User: What surface of this target, an AraC-type arabinose-binding/dimerisation domain-containing protein from Rhizobium, is there for a 70-residue minibinder to cover?

Target: MFGPMREYLRIPIRVEVVRADEIISASGERWDSVPHWAVECYGHGQMVVAETGVTLFNGSEALRAQPGDFVVRDHKGAFSVYDQTAFDQSFMPAHSAEVYKLHAA

Starting binder: SLAGIDLSDVTPEAAERLVRRVIRENGFDPGEFSPAIIAARARRISTPEGLRRYLEALKVHLELEREANQ

The two are predicted to dock like this:
Amino acid sequence: MFGPMREYLRIPIRVEVVRADEIISASGERWDSVPHWAVECYGHGQMVVAETGVTLFNGSEALRAQPGDFVVRDHKGAFSVYDQTAFDQSFMPAHSAEVYKLHAA
Amino acid sequence: SLAGIDLSDVTPEAAERLVRRVIRENGFDPGEFSPAIIAARARRISTPEGLRRYLEALKVHLELEREANQ
Repeated sequence: MFGPMREYLRIPIRVEVVRADEIISASGERWDSVPHWAVECYGHGQMVVAETGVTLFNGSEALRAQPGDFVVRDHKGAFSVYDQTAFDQSFMPAHSAEVYKLHAA
Repeated sequence: SLAGIDLSDVTPEAAERLVRRVIRENGFDPGEFSPAIIAARARRISTPEGLRRYLEALKVHLELEREANQ
């Protein structure tokens, strides 16, 4: 059974990503190696960093990122956490899309 | 649990004592925590409200740690 086209692709939206491992490593001395929003969350008391993981807050909800997990900040400023598999299935590097675009020209 | 704590004068030493206190009150040994948790708090949080938020966040973090270790 065949009707009008019903399949669409969602317009891709850029997100900011940092690995929990990078936040954990930065908490010693290298905060300039992580996104500024992560530094702000930490400085405002909205993030706890330990060797076993990072806990951060979306309002009243706590999100836990273990080493190996990815913290994602969307265009609206909302946070989410993905393990490696979920991250690989959900995101691609933005520069990969730019490389493809250059080859198509 | 943090109600009634006087946070009007935040110094690194006072904040460190409060962080260690919250860790103990939640069933952990502060000696098992890295200096990064304690030292980073001292470097970044200079206001009573910021410290209060951090101590509440730390309490939740410790609750999640306890649940993960179950």

Advisor: The site centres on the target's stretch from Tyr42 to Thr52, which runs from a helix into a largely hydrophobic strand and out into a loop. Thr55, Phe57 and Arg64 add further strand surface. All structures here, and whether each change helps or hurts, are computed predictions that no measurement has confirmed.

User: Taking the starting binder as the parent sequence, what about isoleucine in place of Arg41 and methionine in place of Arg43?

Advisor: Both arginines are in the binder's second helix. The parent sequence has no reliable placement on the target, so their contacts are unknown. The variant underperforms in silico and is dropped. It trades two positive charges for hydrophobic groups, but its placement is also uncertain, so no contact explains the result.

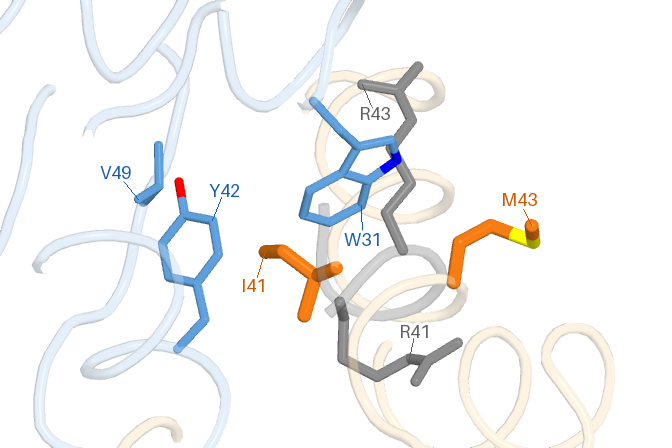
Binder Ile41 and Met43 with target Trp31, Tyr42 and Val49, the old binder laid onto the new pose, with old side chains gray, new ones orange and target residues blue. Only one of the repeated predictions is pictured each time, with dashes for its possible hydrogen bonds; the text goes by what most predictions agree on, which may be fewer bonds.

User: And valine in place of Arg43, with glutamate in place of Leu58?

Advisor: These sit in the second and third helices, with no known partners. The pair is expected to hurt. Valine suits helices poorly and glutamate puts a charge where a hydrophobic group was, so either could be responsible.

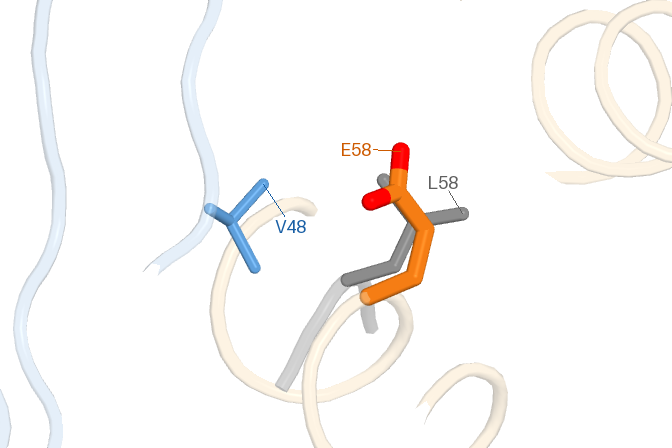
Glutamate in place of binder Leu58, with target Val48.

User: What does leucine in place of Tyr54 do?

Advisor: Tyr54 belongs to the binder's third helix, its contacts unresolved. This change is expected to reduce affinity. Leucine stays hydrophobic but lacks the ring and hydroxyl, and one of those may matter.

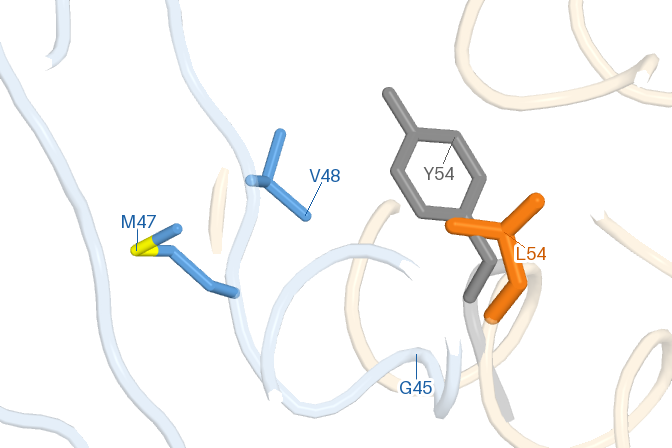
Leucine in place of binder Tyr54, with target Gly45, Met47 and Val48.

User: How about leucine in place of His61?

Advisor: What this third-helix histidine touches in the parent sequence is unclear. Leucine underperforms in silico. It replaces a polar ring with a branched hydrocarbon, but without a dependable complex the cause stays open.

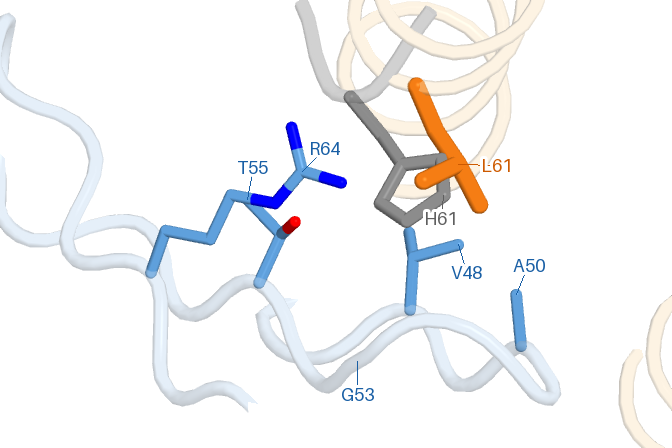
Leucine in place of binder His61, with target Val48, Ala50, Thr55 and Arg64.

User: What happens with arginine in place of Tyr54?

Advisor: The same tyrosine, with no assigned partner, gives way to a flexible, charged chain. That is expected to hurt. Arginine and leucine both remove the aromatic ring, which suggests that something in tyrosine's shape or chemistry is useful.

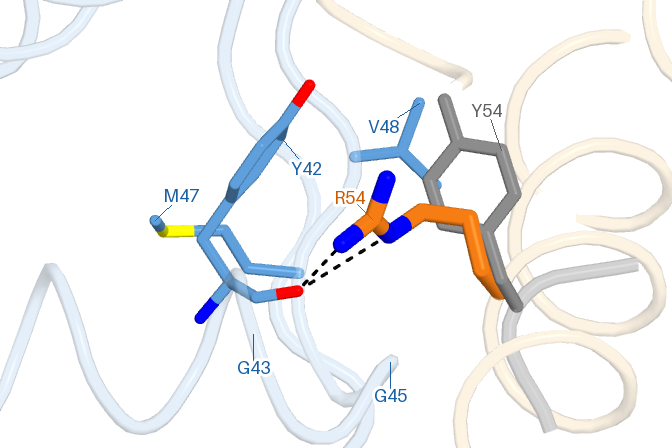
Arginine in place of binder Tyr54, with target Tyr42, Met47 and Val48.

User: And phenylalanine in place of Tyr54, together with isoleucine in place of Leu58?

Advisor: Neither third-helix residue has established contacts. In silico, the variant underperforms, although both changes are conservative. Loss of the hydroxyl would fit all three replacements of Tyr54, but isoleucine's different branching could also account for this result.

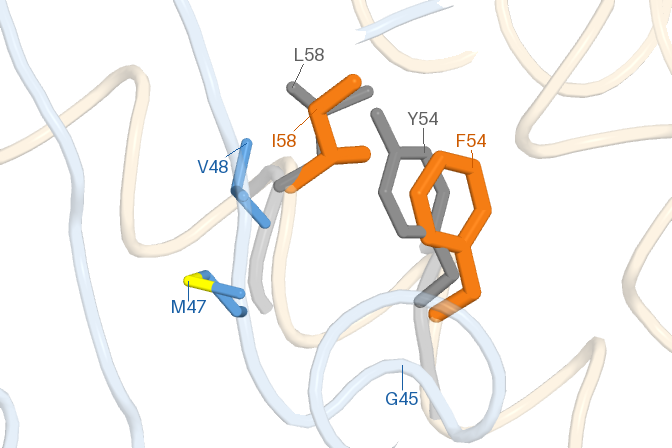
Phenylalanine and isoleucine in place of binder Tyr54 and Leu58, with target Gly45, Met47 and Val48.

User: What about tyrosine in place of Glu65?

Advisor: Glu65 lies late in the binder's third helix, with no partner that can be named in the parent sequence. Tyrosine is expected to reduce affinity. The lost negative charge or the added bulk might be the cause.

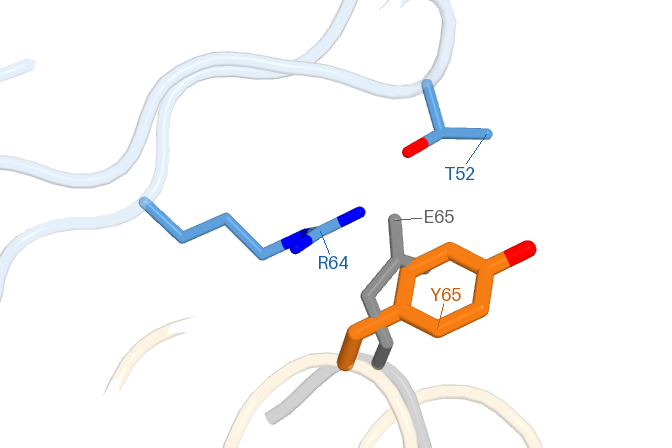
Tyrosine in place of binder Glu65, with target Thr52 and Arg64.

User: Suppose there is lysine in place of Ala40 and arginine in place of Glu65?

Advisor: The contacts of these second- and third-helix residues are undetermined. Together the changes are expected to hurt. They make the binder more positive, though their separate effects cannot be told apart.

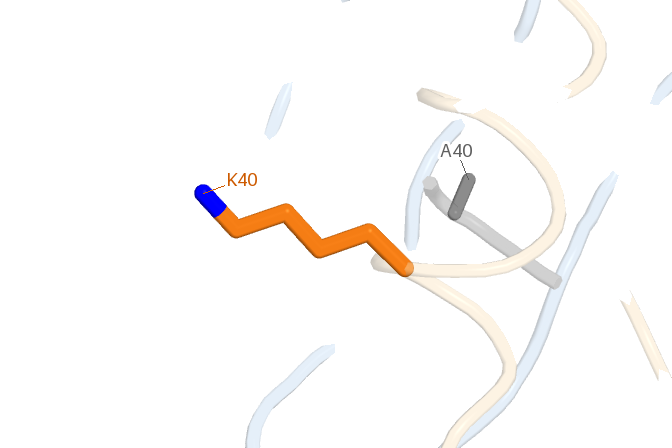
Lysine in place of binder Ala40, the old binder laid onto the new pose, with no target residue close enough to draw.

User: And leucine in place of Glu65 alone?

Advisor: This swaps the glutamate, its partners still unknown, for a hydrophobic residue that favors helices. The variant underperforms in silico. Aromatic, positive and aliphatic replacements have all appeared in poorer variants, so the acidic group is plausibly useful.

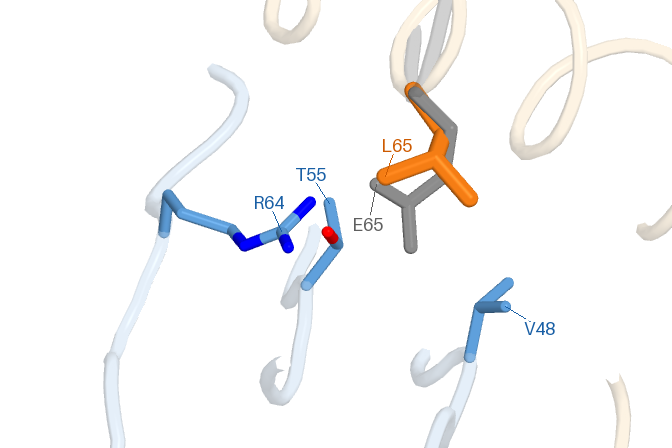
Leucine in place of binder Glu65, the old binder laid onto the new pose, with target Val48, Thr55 and Arg64.

User: What of asparagine in place of Ile45 and tryptophan in place of Arg53?

Advisor: Ile45 is in a binder loop and Arg53 in the third helix, neither with trustworthy contacts. The combination is expected to reduce affinity, for reasons the uncertain structure cannot supply. The starting binder remains the parent sequence.

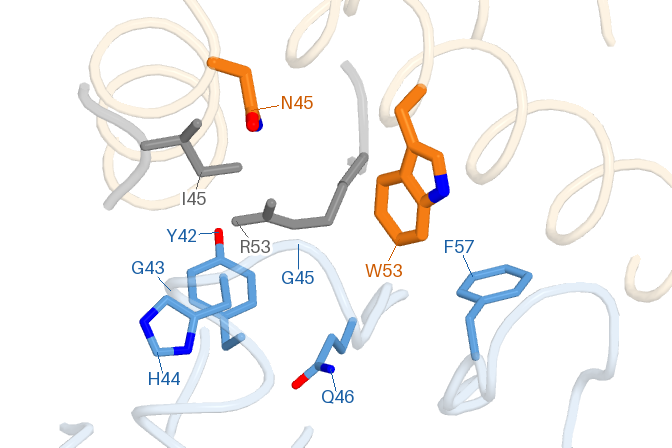
Asparagine and tryptophan in place of binder Ile45 and Arg53, with target Tyr42, His44, Gln46 and Phe57.

User: How does isoleucine in place of Gly50 fare?

Advisor: Gly50, in the third helix, has no side chain and no known contact. The variant outperforms in silico by a wide margin and becomes the parent sequence. The binder now has a defined placement, with Ile50 resting against target His44. The new side chain probably supplies a hydrophobic surface for that ring, and replacing flexible glycine may also steady the helix.

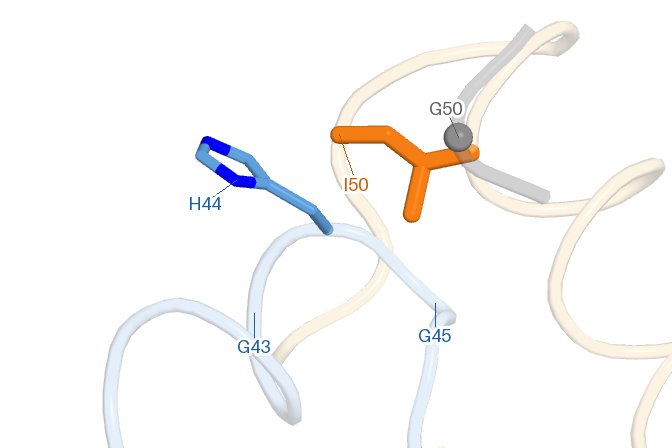
Isoleucine in place of binder Gly50, with target Gly43, His44 and Gly45.

User: On that parent sequence, what about isoleucine in place of Arg41?

Advisor: Binder Arg41 lies against target Tyr42 and hydrogen-bonds to its backbone. The change is expected to leave affinity about the same, so arginine stays. Ile41 still leans on Tyr42 and hydrogen-bonds to it through its own backbone, while binder Leu58 gains contact with target Val48. Either side chain seems able to cover the tyrosine.

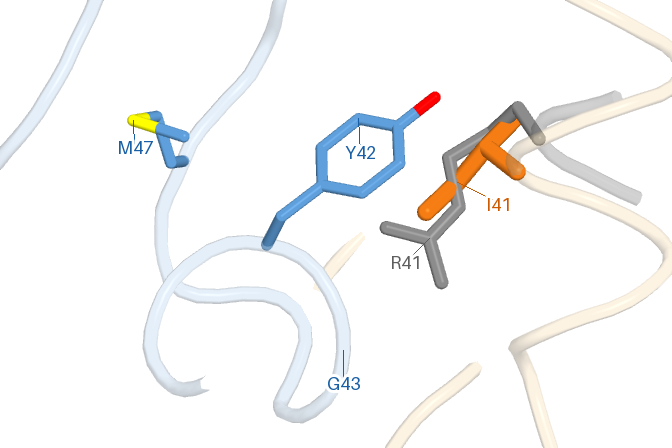
Isoleucine in place of binder Arg41, with target Tyr42, Gly43 and Met47.

User: And isoleucine in place of Ser34?

Advisor: Ser34, in the loop before the binder's second helix, only grazes target Glu51. This change is expected to hurt greatly. Ile34 finds no lasting contact, and binder Arg41 loses both its hydrogen bond and its packing with target Tyr42, which binder Ala39 now touches. A small polar residue may be needed to set up the neighbouring helix.

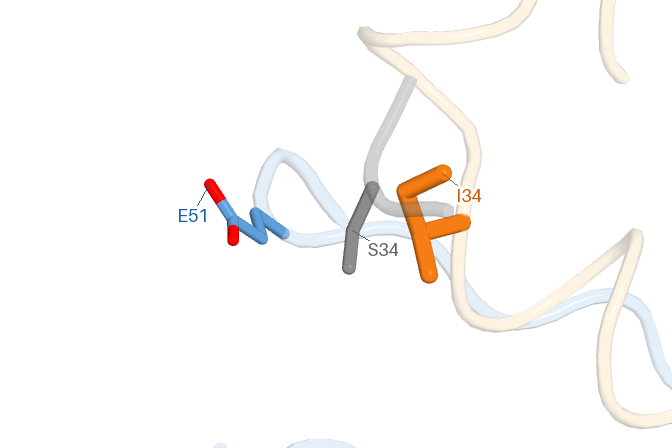
Isoleucine in place of binder Ser34, with target Glu51.

User: What about glutamine in place of Ser34?

Advisor: Here the serine that skims target Glu51 becomes a longer polar residue. A large drop in affinity is expected. Gln34 holds no steady contact, and the binder shifts. Its Ala39 again meets target Tyr42 as Arg41 lets go, and its Tyr54 leaves target Val48. Polarity alone is apparently insufficient. Serine often caps the start of a helix, a role that both replacements would fill poorly.

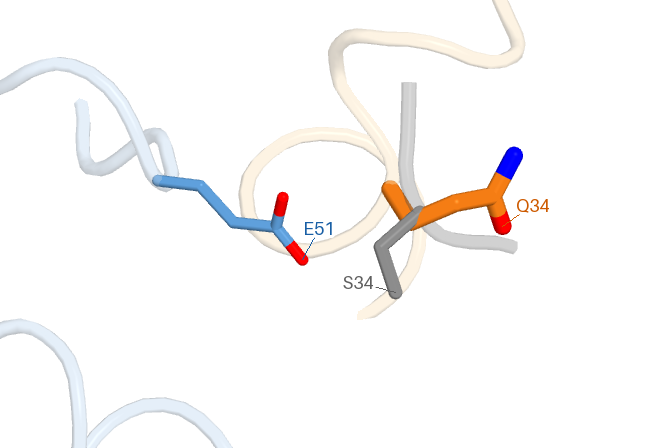
Glutamine in place of binder Ser34, with target Glu51.

User: How about leucine in place of both Ile37 and Ala40?

Advisor: In the binder's second helix, Ile37 lightly brushes target Ser27, Val49 and Glu51, while Ala40 sits against target Gly28. The variant underperforms in silico and is set aside. Neither leucine keeps a consistent contact. The original shapes may fit this close approach better, though neither change is tested alone.

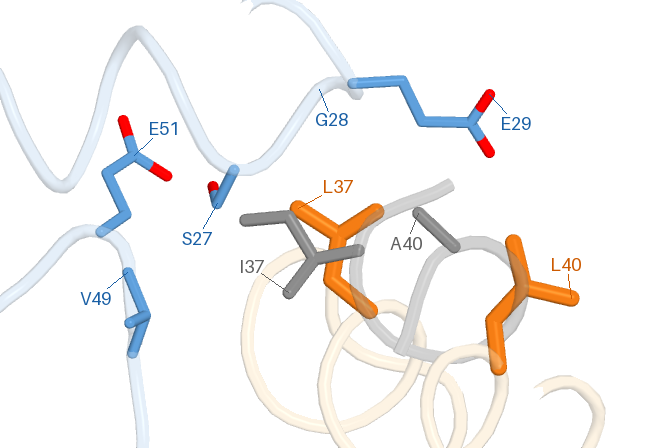
Leucines in place of binder Ile37 and Ala40, with target Ser27, Gly28, Val49 and Glu51.

User: And alanine in place of Arg44, with threonine in place of His61?

Advisor: Binder Arg44, in the second helix, rests on target Tyr42. Binder His61 contacts target Val48 and Thr55 and hydrogen-bonds to the latter. The pair is expected to enhance affinity, and both changes are carried forward. Ala44 has no stable target contact, while Thr61 still meets Val48 and Thr55 without the hydrogen bond. Binder Ser34 now nestles against target Ala50 and Glu51 and bonds to the Glu51 backbone, although binder Leu64 loses touch with target Arg64. Smaller side chains may let the binder seat better, but neither change can take the credit alone.

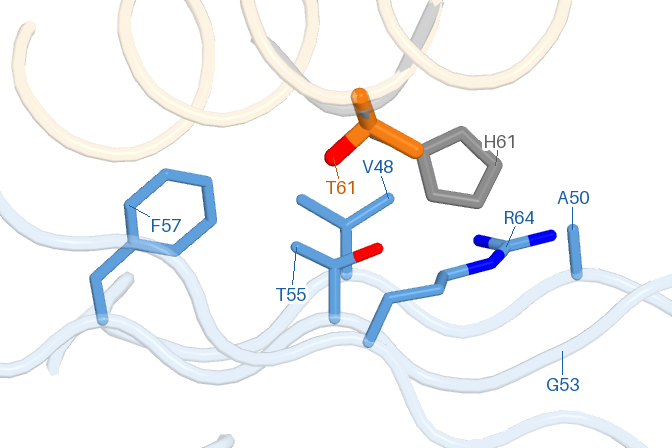
Threonine in place of binder His61, with target Val48, Thr55, Phe57 and Arg64.

User: Which design is best overall?

Advisor: The one combining Ala44, Ile50 and Thr61. It far outperforms the starting binder in silico, and its interface is predicted with confidence.

Its sequence: SLAGIDLSDVTPEAAERLVRRVIRENGFDPGEFSPAIIAARARAISTPEILRRYLEALKVTLELEREANQ

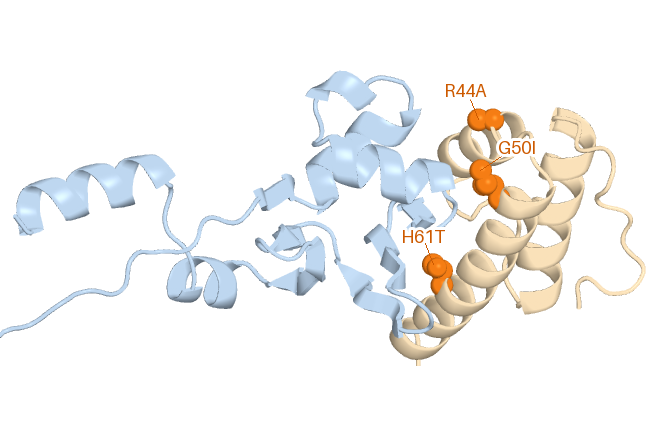
The whole final complex, with the target pale blue, the binder pale orange and the side chains that differ from the start as orange spheres.

User: What does this target want from a binder?

Advisor: The predictions favor a hydrophobic side chain at binder position 50 against target His44, where isoleucine gives the only large gain traced to a single change. Along the same helix, binder Tyr54 and the compact Thr61 cover target Val48, with Thr61 also meeting Thr55, while the small hydrophobic Ala57 and Val60 lie against target Phe57. Binder Phe33 and Ile37 extend the nonpolar cover to target Ala50 and Val49, respectively.

Around that patch, the models favor polar groups that reach the target's backbone: binder Ser34 to Glu51, Arg41 to Tyr42 and Gly43, and Arg53 to His44. Position 41 also tolerates isoleucine in the Ile50 background. An acid suits position 65, where the binder's glutamate hydrogen-bonds to target Thr52 and forms a salt bridge with target Arg64.

The predictions argue most strongly against larger residues in place of binder Ser34. They also disfavor leucines at positions 37 and 40 together. Replacing Tyr54 or Glu65, or putting leucine at position 61, looks unfavorable too, though that evidence comes from binders whose placement is uncertain.